# Side-chain swaps in a minibinder for a PepSY domain-containing protein

A lysine on a target loop stands out at this site: in the starting model, aromatic side chains of the binder gather around it and a glutamate pairs with its charge. The target is a PepSY domain-containing protein from Tunicatimonas, possibly just one domain of it, and the binder is a helical miniprotein of 74 residues. All structures and effects on binding described here come from a prediction model, not from laboratory tests.

Target: MIVSSGYKQLLIIFLVGGLSLYFEPSYAQNNVKEEVEKRIKAEEMPKAAMSILSDWLKDSRRVRFYYETDGDHQTYETKLIRNERHFSIEFDNSGVLMDIEELINTEQLPDAVIETIHNVLSRTYEKHKIRRIQRQFLPKNSDENLLNTILSFSEETEQFINYEIEVNVKEQSRMRAYEILFDAEGQILDQRLIVRRSLDNLLY

Starting binder: SSYANRSPEERTEIRSKSFFLKYYRQLKKAIKAEDPEKIKEYGKEVIEFGEQLKDFPGYEEIEEVIEAVKKLIS

Modelled complex:
């Protein structure tokens, strides 16, 4: 390396201490979750999805398969318990892995992260109550090894990417439910309003 | 989940942002630890996901990060 030490020190100052990245959150109210699940049999799952799952299913219990719709989108989901951990594994219509989510408790988040999440929510809403927390793991590429990677790494290795949180809030004197994606440090990445699918909406 | 029911373009944006931020954090840690092998490793990842992410509106600041990281690890 022939680059000057002083030049590299300027790059380091810029990257570590001088730059604060800000990205606009995507949580407009028109981003609405209207998820509907139907329990299905293993035979109704895409073959590609079952191929991905095959080794995991051997040592899993309470394995359940679902077909999901949410607006115009259709997905396949497998819920299971492996090593006492509760996972949801989601595939597109072709059976390509989209993400894996693990149900966790607030005690499983680092104190600094849960504090940051509460601070973000308190600045945004009059009141909030966290209802459900999931770790989200995303495939880095189209690599079936994600399932094995999750089992072989601890929380300290930062194998997961994000937290997906279902929260009830009070906003403009209304109670609303959101599903919010937070990064590993507790900053918002994405947000969707949860509405129930109901014939009751026809009365108004 | 909410992510799974986004469009492919929206999923790519969320995914690219997620990995970019993850590896940017790891790069900063590697810099503070003065670990040249990890700086190069994580810097390559920051560049890769930054290049994907910069194609979406609102990520203009990423160009400066990508260029600085390229120079740092070259």
């Amino acid at each position: 390396m022939i680059v000057s030490s002083g030049y590299k020190q300027l790059l380091i100052i810029f990257l570590v201490g001088g730059l604060s990245l800000y990205f606009e959150p995507s949580y407009a109210q028109n981003n609405v979750k209207e998820e509907v699940e139907k329990r299905i049999k293993a035979e109704e799952m895409p073959k590609a999805a079952m191929s991905i799952l095959s080794d995991w299913l051997k040592d899993s219990r309470r394995v359940r398969f679902y077909y999901e719709t949410d607006g115009d989108h259709q997905t396949y989901e497998t819920k299971l318990i492996r090593n006492e951990r509760h996972f949801s594994i989601e595939f597109d219509n072709s059976g390509v892995l989209m993400d894996i989510e693990e149900l966790i408790n607030t005690e499983q988040l680092p104190d600094a992260v849960i504090e940051t999440i509460h601070n973000v929510l308190s600045r945004t809403y009059e009141k909030h109550k966290i209802r459900r927390i999931q770790r989200q793991f995303l495939p880095k590429n189209s690599d079936e090894n994600l399932l094995n990677t999750i089992l072989s790494f601890s929380e300290e290795t930062e194998q997961f990417i994000n937290y997906e949180i279902e929260v009830n809030v009070k906003e403009q004197s209304r109670m609303r439910a959101y599903e919010i994606l937070f990064d590993a440090e507790g900053q918002i990445l994405d947000q969707r309003l949860i509405v129930r699918r109901s014939l009751d909406n026809l009365l108004y | 989940s909410s992510y799974a029911n986004r469009s492919p373009e929206e999923r790519t944006e969320i995914r690219s942002k997620s990995f970019f931020l993850k590896y940017y954090r790891q790069l900063k840690k590697a810099i503070k630890a003065e670990d040249p092998e990890k700086i190069k490793e994580y810097g390559k990842e920051v560049i890769e996901f930054g290049e994907q992410l910069k194609d979406f509106p609102g990520y203009e600041e990423i160009e400066e990060v990508i260029e600085a990281v390229k120079k740092l690890i070259s």

Each trial makes one or more swaps in the current lead, the best design so far, and is compared with it.

## Trial 1: E63L

What happens when E63L puts a hydrophobic side chain in the binder's third helix?

Result: The variant is about level with the current lead in silico. Neither Glu63 nor Leu63 keeps a lasting contact with the target, so the leucine probably has nothing to bury itself against.

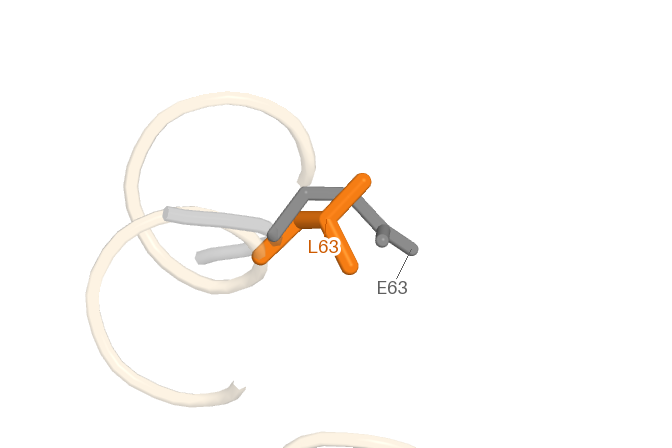
E63L is shown with the old side chain gray and the new one orange; target residues would be blue, but none is close enough to draw. Each close-up shows one of several predicted models, with close polar atoms joined by dashes; the text goes by what most predictions agree on, which may be fewer bonds.

## Trial 2: E45D

How does the binder respond when E45D shortens an acid in its second helix?

Result: Predicted binding is essentially unchanged. Glu45 forms a salt bridge with the target's loop lysine, Lys140, and Asp45 does the same. The long, flexible lysine can presumably meet either acid.

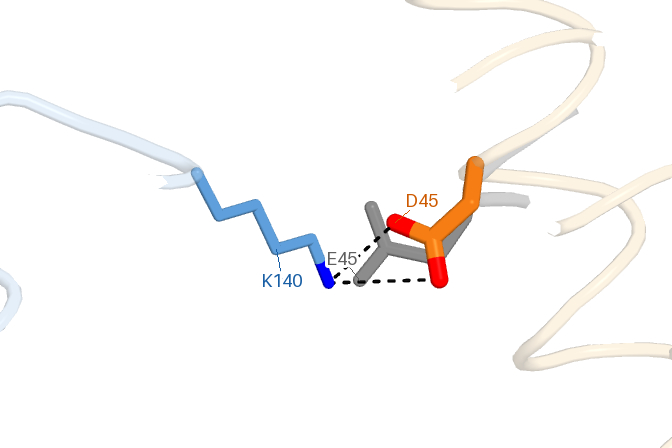
E45D is shown with target Lys140.

## Trial 3: R25I

What follows when R25I trades a positive charge in the first helix for a branched hydrocarbon?

Result: The two designs perform alike in silico. Arg25 rests against target Glu185 without a salt bridge, and Ile25 keeps that contact, which suggests the charge contributes little here.

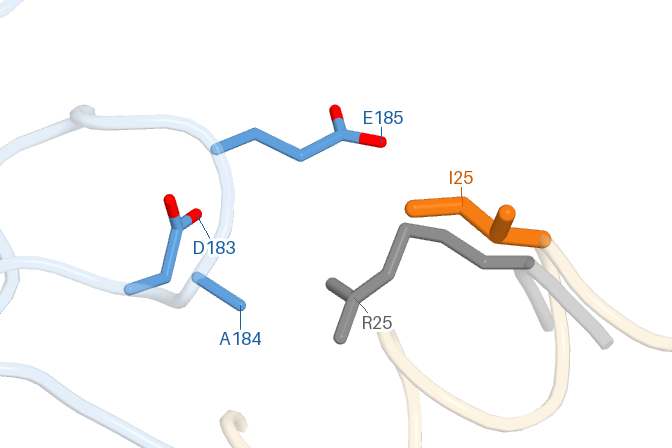
R25I is shown with target Asp183, Ala184 and Glu185.

## Trial 4: A4T and L72W

How does the design fare with A4T in the N-terminal loop and L72W near the end of the third helix?

Result: It is neither a better nor a poorer predicted binder. Like Ala4, Thr4 touches target Glu90 and Met98, and it adds a hydrogen bond to Glu90. Trp72 lies against target Tyr7, Lys8 and Leu11, replacing Leu72's backbone hydrogen bond to Lys8. Binder Lys28 and Ile31 lose touch with target Val16, so gains and losses may cancel.

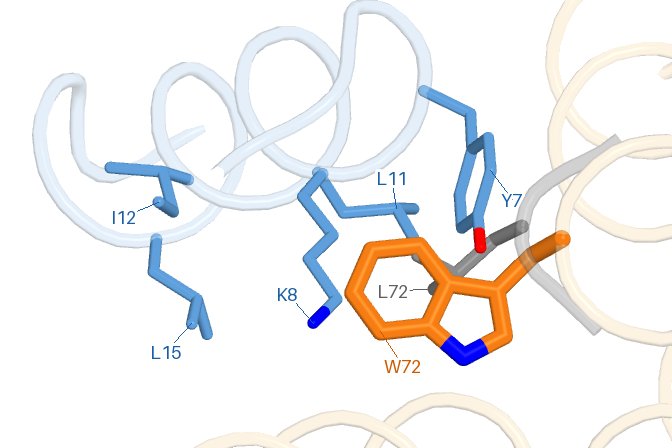
L72W is shown with target Tyr7, Lys8, Leu11, Ile12 and Leu15.

## Trial 5: Y59I

What does Y59I do by removing an aromatic ring from the loop before the third helix?

Result: It makes no clear difference in silico. Both Tyr59 and Ile59 sit against target Phe23, and binder Leu53 now joins in. An aliphatic partner seems to serve this phenylalanine about as well as a ring.

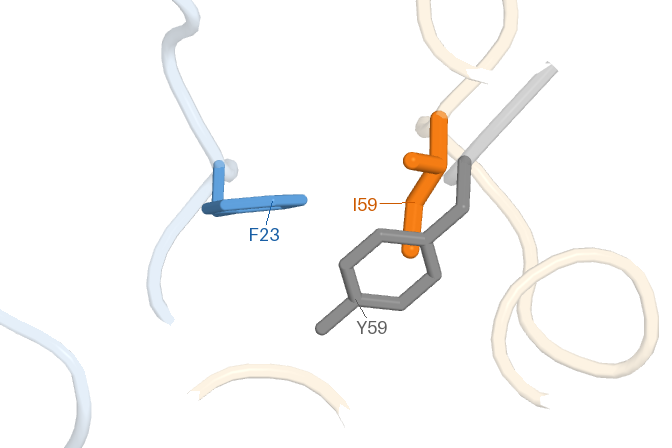
Y59I is shown with target Phe23.

## Trial 6: R6Q

What is the effect of R6Q, which neutralizes a residue in the N-terminal loop?

Result: The variant matches the current lead as a predicted binder. Arg6 makes a salt bridge with target Asp190 and hydrogen bonds to Asn31 and the Gln191 backbone, but it also lies close to the like charge of Arg192. Gln6 keeps only a contact with Arg192. Relief from repulsion may offset the lost bonds.

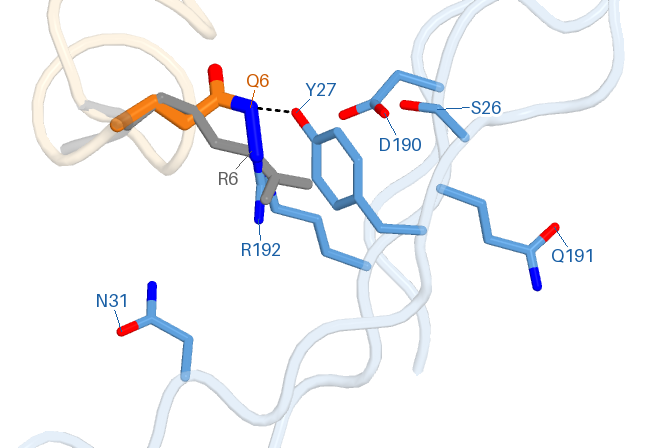
R6Q is shown with target residues including Asn31, Asp190, Gln191 and Arg192.

## Trial 7: E45A and K71R

What comes of pairing E45A in the second helix with K71R in the third?

Result: Performance in silico stays about the same. Ala45 gives up the salt bridge to target Lys140, while Arg71 keeps Lys71's contact with target Tyr7 and adds a hydrogen bond to it. Either the bridge is worth little or other changes compensate; the paired swaps cannot tell us which.

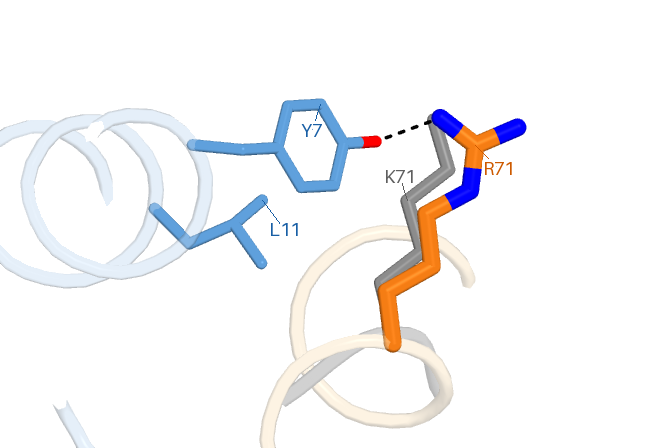
K71R is shown with target Tyr7 and Leu11.

## Trial 8: S7K

How does S7K, a longer and positively charged residue just before the first helix, affect the design?

Result: Predicted binding holds steady. Ser7 only grazes target His73, and Lys7 does no more, so the added length and charge apparently find no partner.

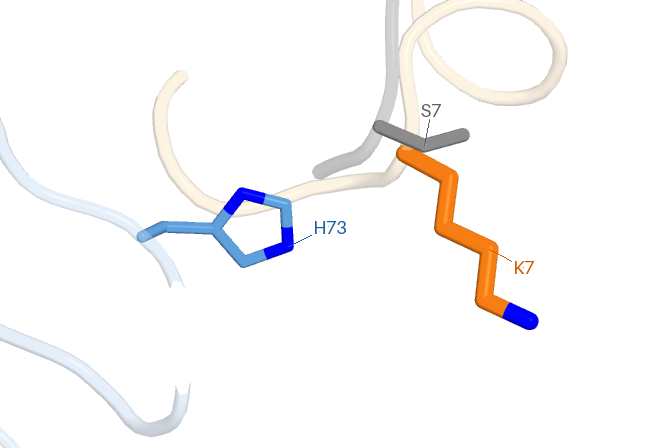
S7K is shown with target His73.

## Trial 9: A68E

What happens when A68E introduces an acid on the target-facing side of the third helix?

Result: The variant ties with the current lead in silico. Glu68, like Ala68, touches target Phe14 and Leu15. A charge is usually costly beside such hydrophobic residues, but here the carbon stem may make the contact while the tip stays in water.

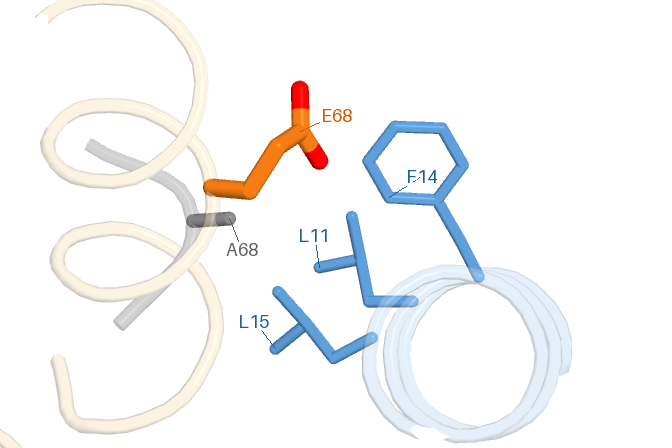
A68E is shown with target Leu11, Phe14 and Leu15.

## Trial 10: K17Q and F19Y

How do K17Q and F19Y, both in the first helix, work together?

Result: They yield a comparable predicted binder. Gln17 retains Lys17's contacts with target Phe23 and Leu189 and adds a hydrogen bond to Tyr27. Phe19 nestles among target Leu138, Pro139, Lys140 and Ile161; Tyr19 keeps the last two and hydrogen-bonds to the Leu138 backbone. The new bonds may merely replace ones these groups would make with water.

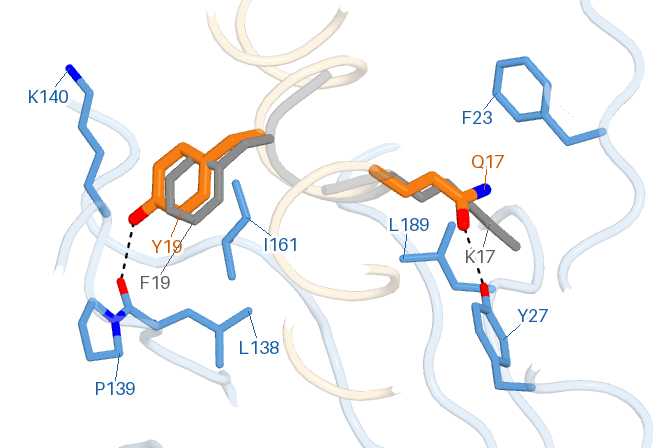
K17Q and F19Y are shown with target residues including Phe23, Tyr27, Leu138 and Lys140.

## Trial 11: R25V and K28N

What if R25V and K28N strip two positive charges from the first helix?

Result: The design neither outperforms nor underperforms in silico. Val25 touches target Glu185, as arginine and isoleucine do at this position. Where Lys28 meets target Val16, Asn28 meets Leu11. Neither original charge forms a salt bridge with the target in the current lead, which may explain the tolerance.

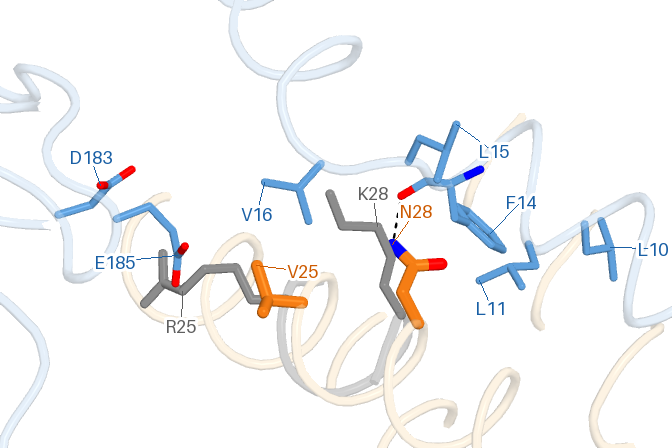
R25V and K28N are shown with target residues including Leu11, Val16 and Glu185.

## Trial 12: E61F

How does the binder fare when E61F places an aromatic ring early in the third helix?

Result: It is much the same predicted binder as before. Glu61 brushes target Ser20, Leu21 and Tyr22, and Phe61 settles against none of them. Being near a hydrophobic stretch does not ensure that a ring will engage it.

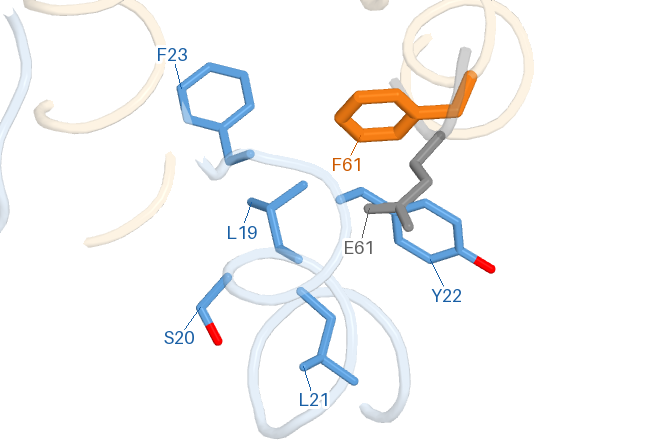
E61F is shown with the target stretch from Leu19 to Phe23.

## Trial 13: N5M and Y24I

What is the outcome of N5M in the N-terminal loop together with Y24I in the first helix?

Result: The variant outperforms the current lead in silico and takes its place, so both swaps carry forward. Asn5 touches target Asp70 and makes a backbone hydrogen bond to His73. Met5 loses that bond but spreads across Glu35, Thr69, Asp70, His73 and Thr75, where a flexible nonpolar chain can rest on the carbon portions of polar residues.

Tyr24 hydrogen-bonds to the backbone of target Leu15 and leans on Leu21, whereas Ile24 only skims them. The methionine's broader contact is a plausible source of the gain, but neither swap is tried alone.

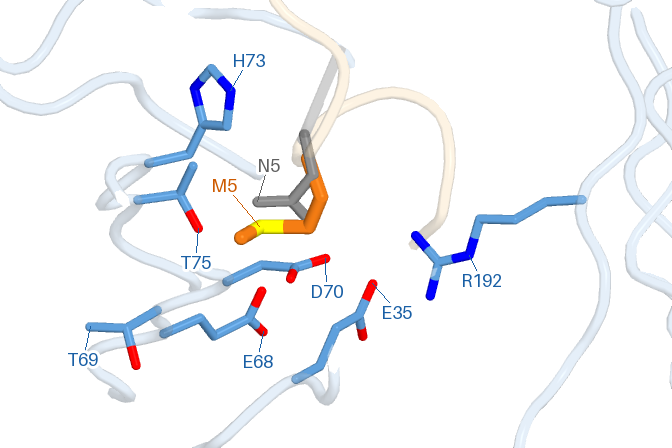
N5M is shown with target residues including Glu35, Thr69, Asp70, His73 and Thr75.

## Trial 14: A4T and S18N

What happens when A4T returns in the N-terminal loop, this time with S18N in the first helix?

Result: The variant is on a par with the current lead in silico. Ala4 now touches only target Glu90; Thr4 adds a hydrogen bond to it and reaches Met98. Asn18 preserves Ser18's hydrogen bond to target Asn162 and also meets Leu138 and Leu189. Losses elsewhere, including binder Ser1's hydrogen bond to Glu90, may balance these additions.

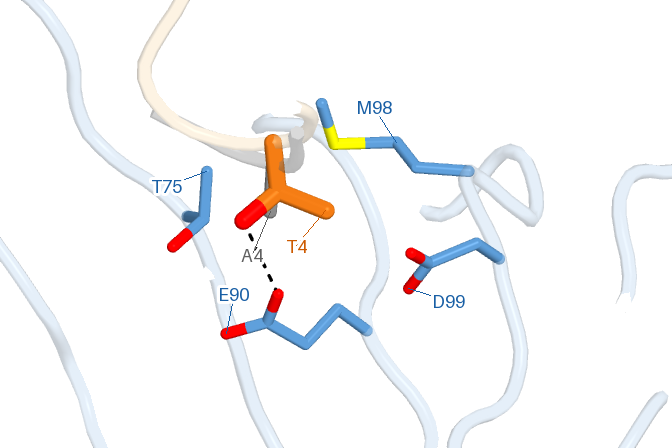
A4T is shown with target Thr75, Glu90, Met98 and Asp99.

## Trial 15: S1N

What does S1N do at the very tip of the binder's N-terminal loop?

Result: It produces a better predicted binder, which becomes the current lead. Ser1 hydrogen-bonds to target Glu90 and Glu101, yet Asn1 is only loosely in touch with them, so the local contacts do not explain the gain. Farther away, binder Lys22 gains hydrogen bonds to the backbone of target Gln159 and Ile161, and binder Tyr23 gains one to Gln159. A looser tip may let the first helix settle more favorably.

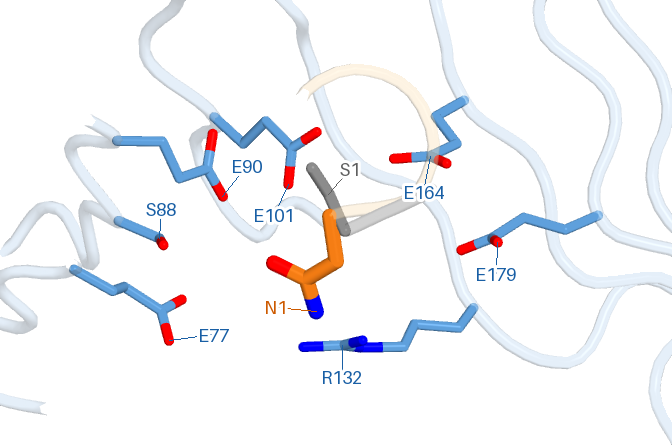
S1N is shown with target residues including Glu90 and Glu101.

## Trial 16: F49Y and P57E

How does the design respond to F49Y in the second helix and P57E in the loop that follows?

Result: It underperforms the current lead by a wide margin in silico, and the binder shifts on the target. Tyr49 still lies against target Lys140, as Phe49 does, while Glu57 loses Pro57's faint contact with target Ser26. Binder Arg15 and Lys17 lose their contacts with target Leu138 and Phe23, respectively. Removing a rigid proline could loosen the loop, or the added hydroxyl could disturb the ring's fit, but neither swap can be singled out.

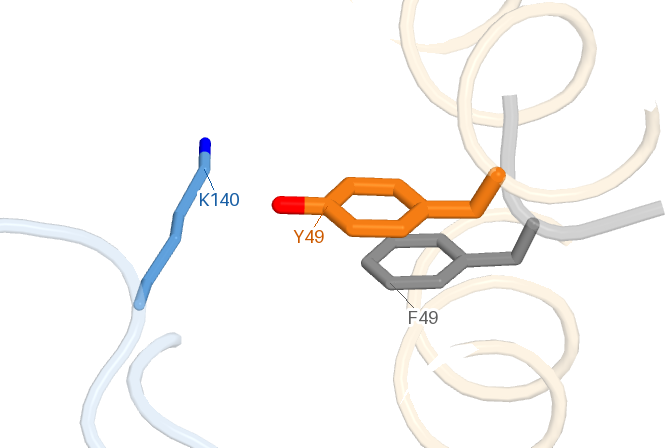
F49Y is shown with target Lys140.

## The resulting design

The best design overall carries S1N, N5M and Y24I. It is a better predicted binder than the starting design, and its interface is modelled with confidence.

Final binder: NSYAMRSPEERTEIRSKSFFLKYIRQLKKAIKAEDPEKIKEYGKEVIEFGEQLKDFPGYEEIEEVIEAVKKLIS

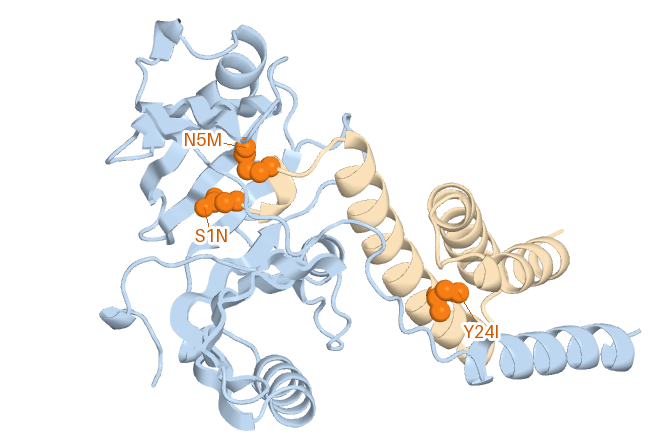
The whole final complex is shown with the target pale blue, the binder pale orange and the side chains that differ from the start as orange spheres.

## What this target wants from a binder

The predictions favor an interface built on the binder's first helix and N-terminal loop. Aromatic Phe19, Tyr23 and Phe49 surround target Lys140, with an acid of either length at position 45 supplying a salt bridge that may be dispensable. Polar Ser18 and Lys22 hydrogen-bond to the target's Gln159 to Asn162 stretch, and Arg15 bonds to the Lys140 backbone. Several of these residues are never swapped, so their roles rest on the modelled structure alone.

At the N-terminus, the predictions favor asparagine over serine at position 1, and a flexible, nonpolar methionine at position 5 in combination with isoleucine at 24. Hydrophobic residues at 59 and 62 cover target Phe23, and position 59 need not be aromatic. Positions 7, 25, 61 and 63 tolerate the swaps tried without predicted benefit.

The clearest thing to avoid is combining F49Y with P57E, so keeping Phe49 and Pro57 is the cautious choice. Avoid, too, judging a swap by its hydrogen bonds alone: here, added bonds often leave predicted binding unchanged, and both improvements come with the loss of bonds at the swapped positions.